The target was the flagellar protein FlbT from Pseudomonadota.

Target sequence: MPLRIELKPNERLIINGALIRNGDRRSVFMIENQCKFLRESEIIFEGDADTAAKRLCVTLQLIYLADNPAEADDLFVRQANQLMEAAPSMAPYILAIQDELSARQYHRAVKRGRDLVAYERSLQAHLETAQDGPRTQEEMPEKAREE

Starting minibinder: SPSELTLRLLEAISRAYKLIRRAGGEISPEVAKRLYQRFQRYERRDGAREGLSPEMRELYEFLKERAKEAQ

Modelled complex:
């Protein structure tokens, strides 16, 4: 039940609706009761949600922090469906998120959303590599071989 | 409604996996087991059992057999 929390210097944490920032030193404390918290590494701030997967994660954060507010389920389903229409391979990640939501494990659902974002990033990286196109020109002209 | 939202999500997941299979991708036994359990949960609720499309039922039967390989 108690949860040990270790914060890096200047690391931020949301806890029960408050945003706090650690001081200049590493801190360790125990949370001895149930609370709603997210570490900085788990938070996708709305201003940073520039992809569809990240925007879905913001929805998951809302579901967790606000105890599934009205209409959040509908928003989640619309976002999930749009992602799967664009990239069917996201379906396993969407399934994992939905399993946690249906079990009311909202913090776990937020964590599974990070897996979706990581997968989206890997897809974008592959597309960028493929979009650079095949370089059939003598070995590696892309490196600006002025040297 | 909650039941309608669940059906919409299952339909989209089903469509995505059908595309994966047509492209030569495989549904692992572990994933098949999880998705099969999702279908089972949906069917167990009153008022939801009539909502599976024929295409969803076909996937559902495939998942049942594929999930047995998860052991």
């Amino acid at each position: 039940m108690p949860l040990r929390i270790e914060l890096k210097p200047n690391e931020r944490l949301i806890i029960n609706g408050a945003l706090i920032r650690n001081g200049d030193r590493r801190s360790v404390f125990m949370i001895e009761n149930q609370c709603k918290f997210l570490r900085e590494s788990e938070i996708i701030f709305e201003g940073d949600a520039d992809t569809a997967a990240k925007r879905l994660c913001v929805t998951l954060q809302l579901i967790y922090l606000a105890d599934n507010p009205a209409e959040a389920d509908d928003l989640f389903v619309r976002q999930a469906n749009q992602l799967m229409e664009a990239a069917p391979s996201m379906a396993p990640y969407i399934l994992a998120i939905q399993d946690e939501l249906s079990a009311r494990q909202y913090h776990r659902a937020v964590k599974r959303g990070r897996d979706l974002v990581a997968y989206e990033r890997s897809l974008q990286a592959h597309l960028e590599t493929a979009q650079d196109g095949p370089r059939t020109q003598e070995e590696m002209p892309e490196k600006a071989r002025e040297e | 409604s909650p039941s309608e939202l669940t059906l919409r999500l299952l339909e989209a997941i089903s469509r995505a996996y059908k595309l994966i299979r047509r492209a030569g991708g495989e549904i692992s036994p572990e994933v098949a087991k999880r998705l099969y359990q999702r279908f089972q949960r949906y069917e167990r609720r009153d008022g939801a059992r009539e909502g599976l499309s024929p295409e969803m039922r076909e996937l559902y039967e495939f998942l049942k057999e594929r999930a047995k390989e998860a052991q």

All structures, and all judgments of whether a swap helped or hurt binding, were computed rather than measured.

## Design 1: Ile13Val

Ile13, in the binder's first helix, rested against the target's Met84. Applying Ile13Val yielded a binder predicted to be looser than the starting design. No reliable pose emerged. Valine is one carbon shorter and may have fitted this spot less well in the starting arrangement.

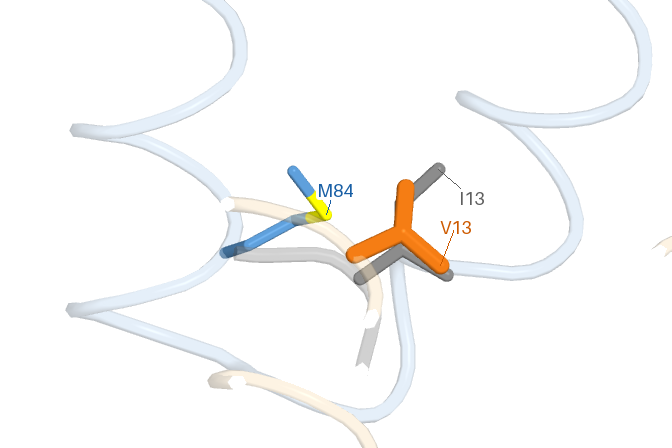
Ile13Val beside Met84, with the old side chain in gray, the new one in orange and target residues in blue. The close-ups each come from a single predicted structure, whose polar contacts are dashed; the discussion ignores those that don't recur across predictions.

## Design 2: Leu9Ile

Leu9, also in the first helix, lay against the target's Gln98. Predicted affinity after Leu9Ile stood below that of the starting design, and the binder's placement became uncertain. The two residues are the same size, but isoleucine branches closer to the backbone, so leucine's shape probably mattered.

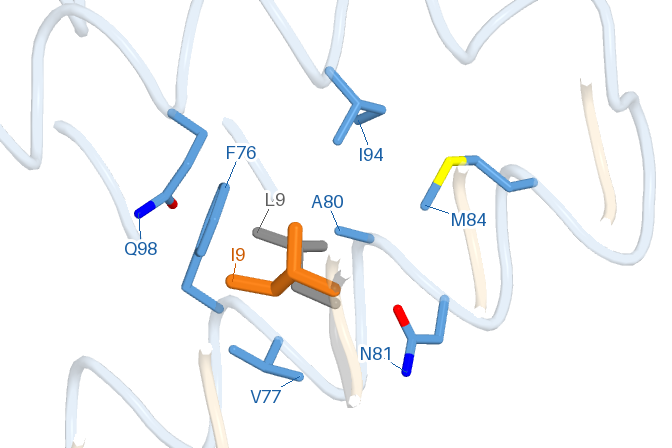
Leu9Ile laid onto the earlier pose, among target residues including Phe76, Val77 and Gln98.

## Design 3: Arg15Trp

Arg15 sat in the first helix without a lasting contact to the target. The computed verdict on Arg15Trp was that it destabilized binding. The model found no convincing pose. A large, rigid ring may have been harder to accommodate than flexible arginine, but the contacts did not show why.

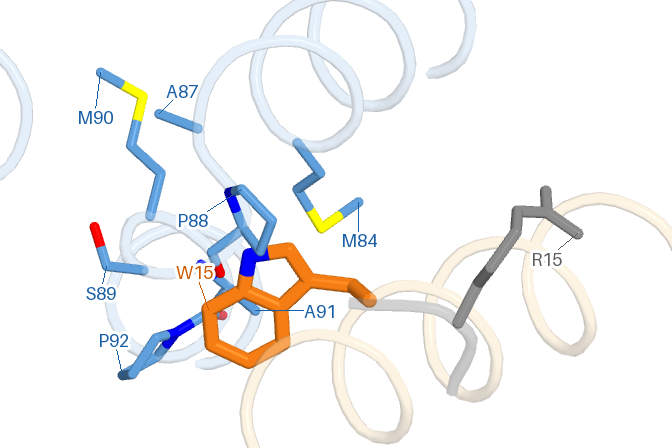
Arg15Trp laid onto the earlier pose, near the target's Met84 and Ala87 through Pro92.

## Design 4: Arg38Val

Arg38, in the second helix, formed a salt bridge with the target's Asp99 and hydrogen bonds to Ser102 and the backbone of Gln98. Arg38Val yielded a binder expected to grip about as firmly as the starting design, which was retained. Valine gave up those polar links and leaned on the target's Leu95. Either the new nonpolar contact made up for them, or arginine had been contributing less than its bonds suggested.

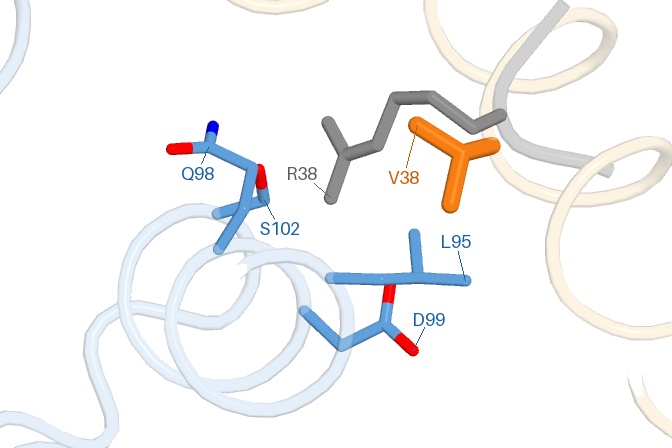
Arg38Val with the target's Leu95, Gln98, Asp99 and Ser102.

## Design 5: Leu35Val

Leu35, in the second helix, touched the target's Leu95. When Leu35Val was applied, binding was predicted to weaken, and no dependable pose remained. Valine has a shorter reach and suits helices less well, and either could have disturbed this leucine-to-leucine contact.

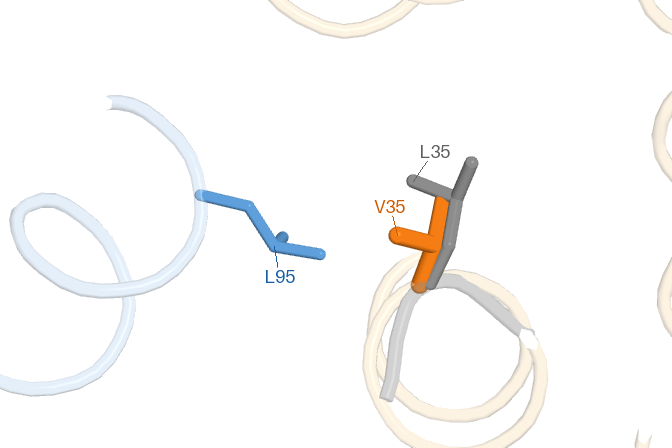
Leu35Val laid onto the earlier pose, next to the target's Leu95.

## Design 6: Leu5Glu

Leu5, early in the first helix, lay against the target's Asp73 and Asp74. The modelled effect of Leu5Glu on binding was unfavorable, and the complex could not be placed with confidence. Repulsion from the aspartates was possible, but the loss of leucine's nonpolar surface could have been enough by itself.

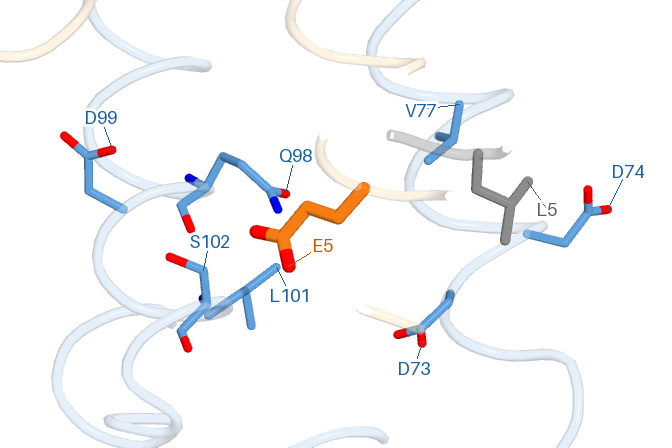
Leu5Glu laid onto the earlier pose, with target residues including Asp73, Asp74 and Val77.

## Design 7: Pro2Glu/Glu26Asp

Neither Pro2, at the start of the first helix, nor Glu26, in the loop after it, was in regular contact with the target. Pro2Glu/Glu26Asp yielded a binder predicted to be tighter than the starting design, and it became the best design so far. The new residues made no lasting contacts either, so the interface did not explain the gain. Both swaps were carried forward, and neither could be credited alone.

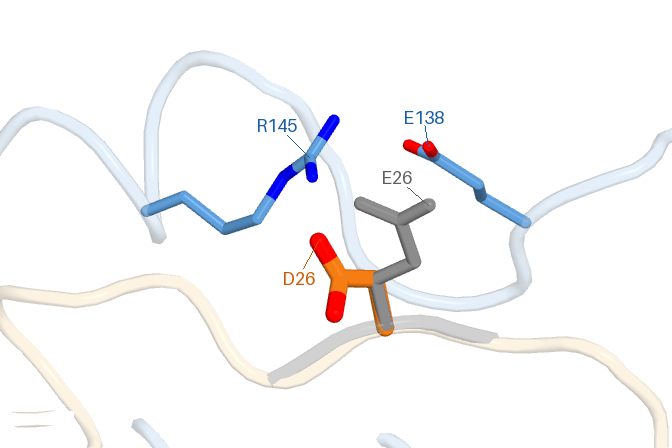
Glu26Asp with the target's Glu138 and Arg145, the old binder laid onto the new pose.

## Design 8: Leu5Gln/Glu30Lys

Leu5 now touched the target's Val77 as well as Asp73 and Asp74, while Glu30, in the second helix, had no consistent partner. Predicted affinity after Leu5Gln/Glu30Lys stood far below that of the best design so far. No trustworthy pose was found. A polar residue at position 5 was the likelier cause, given Leu5Glu, but the charge reversal at position 30 could not be excluded.

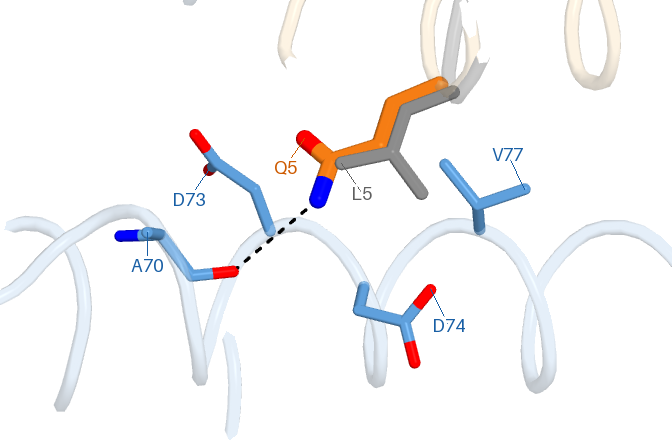
Leu5Gln with the target's Ala70, Asp73, Asp74 and Val77.

## Design 9: Arg41Tyr

Arg41, in the second helix, made no persistent contact with the target. The computed verdict on Arg41Tyr was strongly destabilizing for binding. The pose became uncertain, and the contacts offered no explanation. As with Arg15Trp, lacking a visible partner did not make an arginine safe to replace with an aromatic residue.

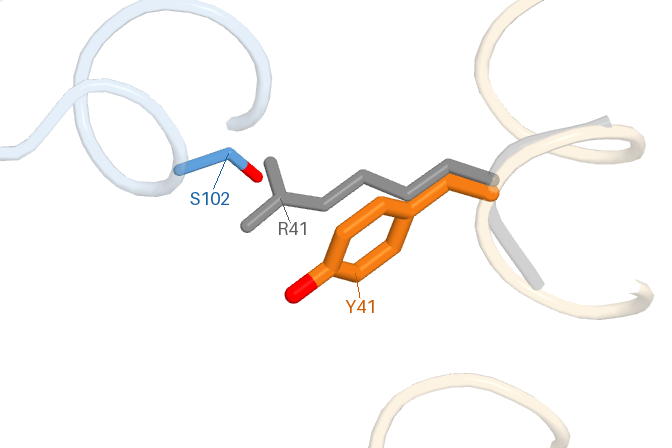
Arg41Tyr laid onto the earlier pose, near the target's Ser102.

## Design 10: Ala12Ser

Ala12, in the first helix, sat against the target's Asn81. Ala12Ser yielded a binder expected to grip much less firmly than the best design so far, with no well-defined pose. Serine adds only a hydroxyl, but burying one without a hydrogen-bond partner is costly. The position probably needed to stay nonpolar.

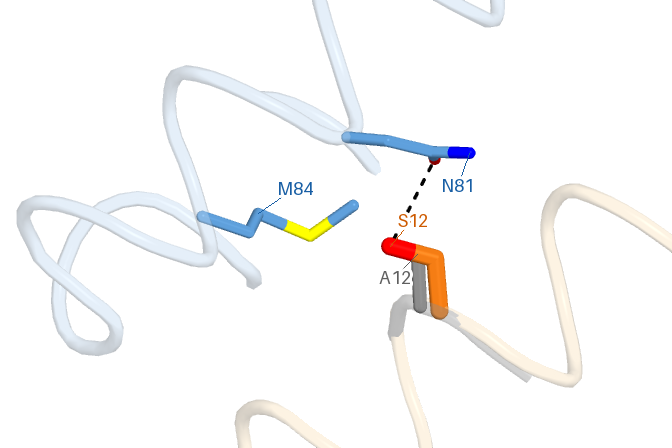
Ala12Ser with the target's Asn81 and Met84.

## Design 11: Leu5Lys

Leu5 still rested on the target's Asp73, Asp74 and Val77. When Leu5Lys was applied, binding was predicted to weaken sharply, and the binder had no reliable placement. Lysine might have been expected to pair with the aspartates, yet acidic, neutral polar and basic replacements had now all fared worse. Leucine's nonpolar packing apparently counted for more than matching the nearby charge.

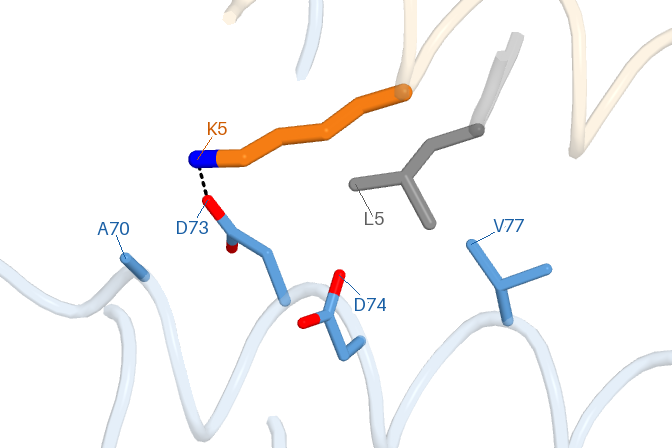
Leu5Lys with the target's Ala70, Asp73, Asp74 and Val77.

## Design 12: Leu9Gly

Leu9 remained in contact with the target's Gln98. The modelled effect of Leu9Gly on binding was very unfavorable, and no convincing pose emerged. Glycine removes the side chain and tends to loosen a helix. Together with Leu9Ile, this suggested that the site needed both the bulk and the shape of leucine.

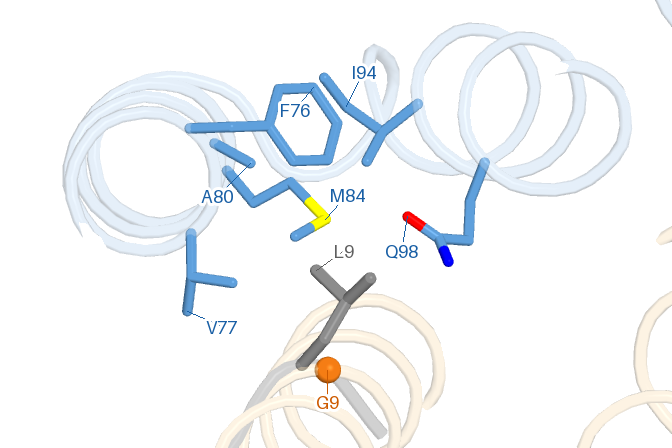
Leu9Gly laid onto the earlier pose, with target residues including Phe76, Val77, Ile94 and Gln98.

## Design 13: Ala12Val

The methyl group of Ala12 touched the target's Asn81. Ala12Val yielded a binder predicted to be tighter than the best design so far, and the swap was kept.

Val12 settled against the target's Val77, and the pose shifted. The binder's Leu9 gained contacts with Phe76 and Val77, and its Ile13 moved from Met84 to Gln98. Its Ala16 left the target's Pro88, and its Tyr17 left Ala91. The extra nonpolar bulk probably seated the helix better on the hydrophobic patch around Val77, consistent with the poor showing of serine.

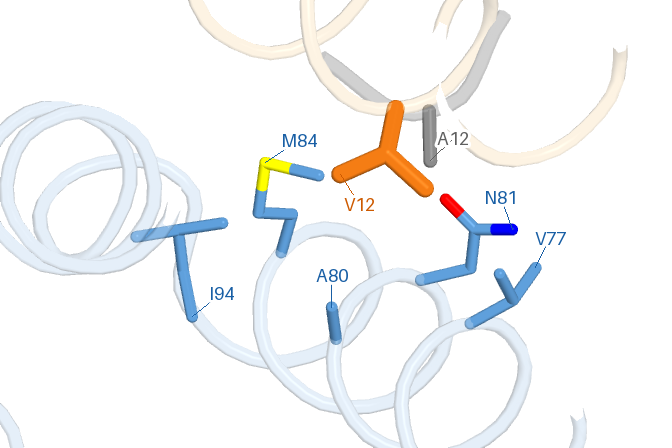
Ala12Val with the target's Val77, Ala80, Asn81, Met84 and Ile94, the old binder laid onto the new pose.

## Design 14: Arg38Gln

In the shifted pose, Arg38 lay against the target's Ser102 and hydrogen-bonded to it, with no salt bridge to Asp99. Predicted affinity after Arg38Gln stood above that of the best design so far, so it was carried forward. Gln38 still touched Ser102 and formed a hydrogen bond to the target's Gln98. The shorter amide seemed to suit these uncharged polar partners, and Arg38Val had already suggested that the charge was dispensable.

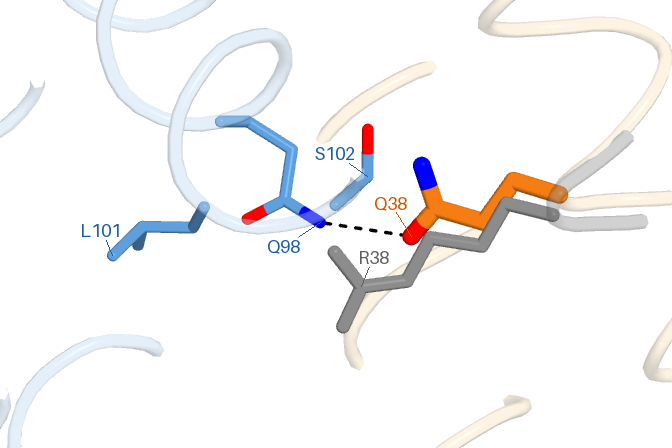
Arg38Gln with the target's Gln98, Leu101 and Ser102.

## Design 15: Ile13Ala

Ile13 now pressed against the target's Leu95 and Gln98. The computed verdict on Ile13Ala was that it stabilized binding, and this became the best design so far.

Ala13 kept only the Gln98 contact. The binder's Leu9 gained packing and a backbone hydrogen bond with Gln98, while its Glu2 formed a salt bridge with the target's Arg104. An unfavorable approach between the binder's Arg8 and the target's Arg78 disappeared, though Leu9 also lost the target's Val77 and Ile20 lost Leu95.

A small, helix-friendly residue probably let the first helix settle against Gln98. Ile13Val had retained isoleucine's branching and was tried in the earlier pose, with Met84 as the neighbor, which may explain the opposite result.

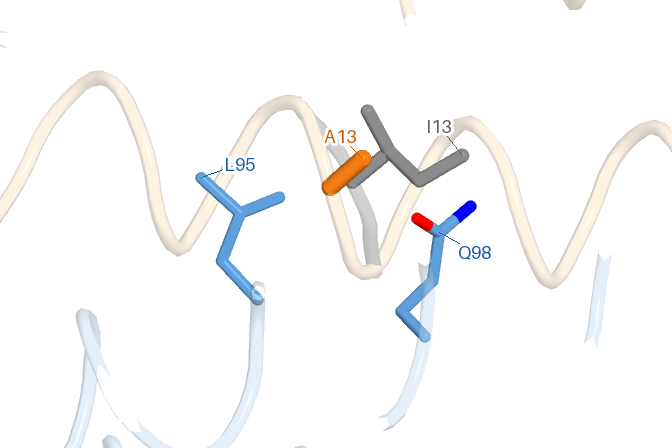
Ile13Ala with the target's Leu95 and Gln98.

## Design 16: Gln38Leu

By this point Gln38 hydrogen-bonded to the target's Gln98 and Ser102 and also lay against the serine. Gln38Leu yielded a binder expected to grip less firmly than the best design so far, and it was not kept.

Leu38 still touched Ser102 but could form neither bond. The binder's Leu9 picked up a contact with Ser102 but lost its backbone hydrogen bond to Gln98, and Arg15 lost a hydrogen bond to the target's Asn81. Since leucine and glutamine are similar in size, the amide's bonding was the likely advantage.

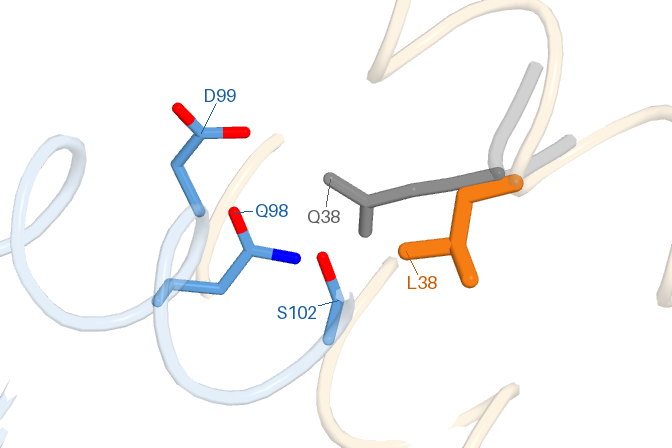
Gln38Leu with the target's Gln98, Asp99 and Ser102.

## The best design and what FlbT favored

Design 15 was the best overall, carrying Pro2Glu/Ala12Val/Ile13Ala/Glu26Asp/Arg38Gln. It was predicted to bind far better than the starting design, and its interface was modelled with confidence.

Final sequence: SESELTLRLLEVASRAYKLIRRAGGDISPEVAKRLYQQFQRYERRDGAREGLSPEMRELYEFLKERAKEAQ

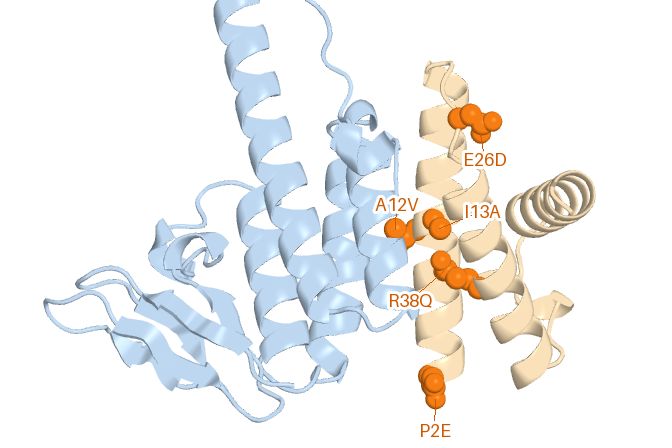
The final complex, with the target in pale blue, the binder in pale orange and side chains that differ from the start as orange spheres.

The predictions favored a largely nonpolar face on the binder's first helix. That meant leucine at position 5 against the target's Asp73, leucine at 9 against Phe76 and Gln98, and valine at 12 against Val77 and Gln98. In this pose, position 13 did better with a small alanine facing Gln98. The binder's Ala16, Leu19 and Ile20 covered the target's Met84, Pro88, Ala91, Pro92 and Leu95, although none of the three was varied.

Polar links surrounded this face. The predictions preferred glutamine at binder position 38, bonding to the target's Gln98 and Ser102. The binder's Arg15 hydrogen-bonded to Asn81, and its Glu2 and Arg34 formed salt bridges with Arg104 and Asp99, respectively, though the separate worth of those bridges was not tested.

The predictions argued against polar or charged residues at binder position 5, even beside the target's aspartates, and against isoleucine or glycine at 9 and serine at 12. They also disfavored valine at 13 or 35 in the starting pose, tryptophan at 15, tyrosine at 41, and trading the amide at 38 for leucine.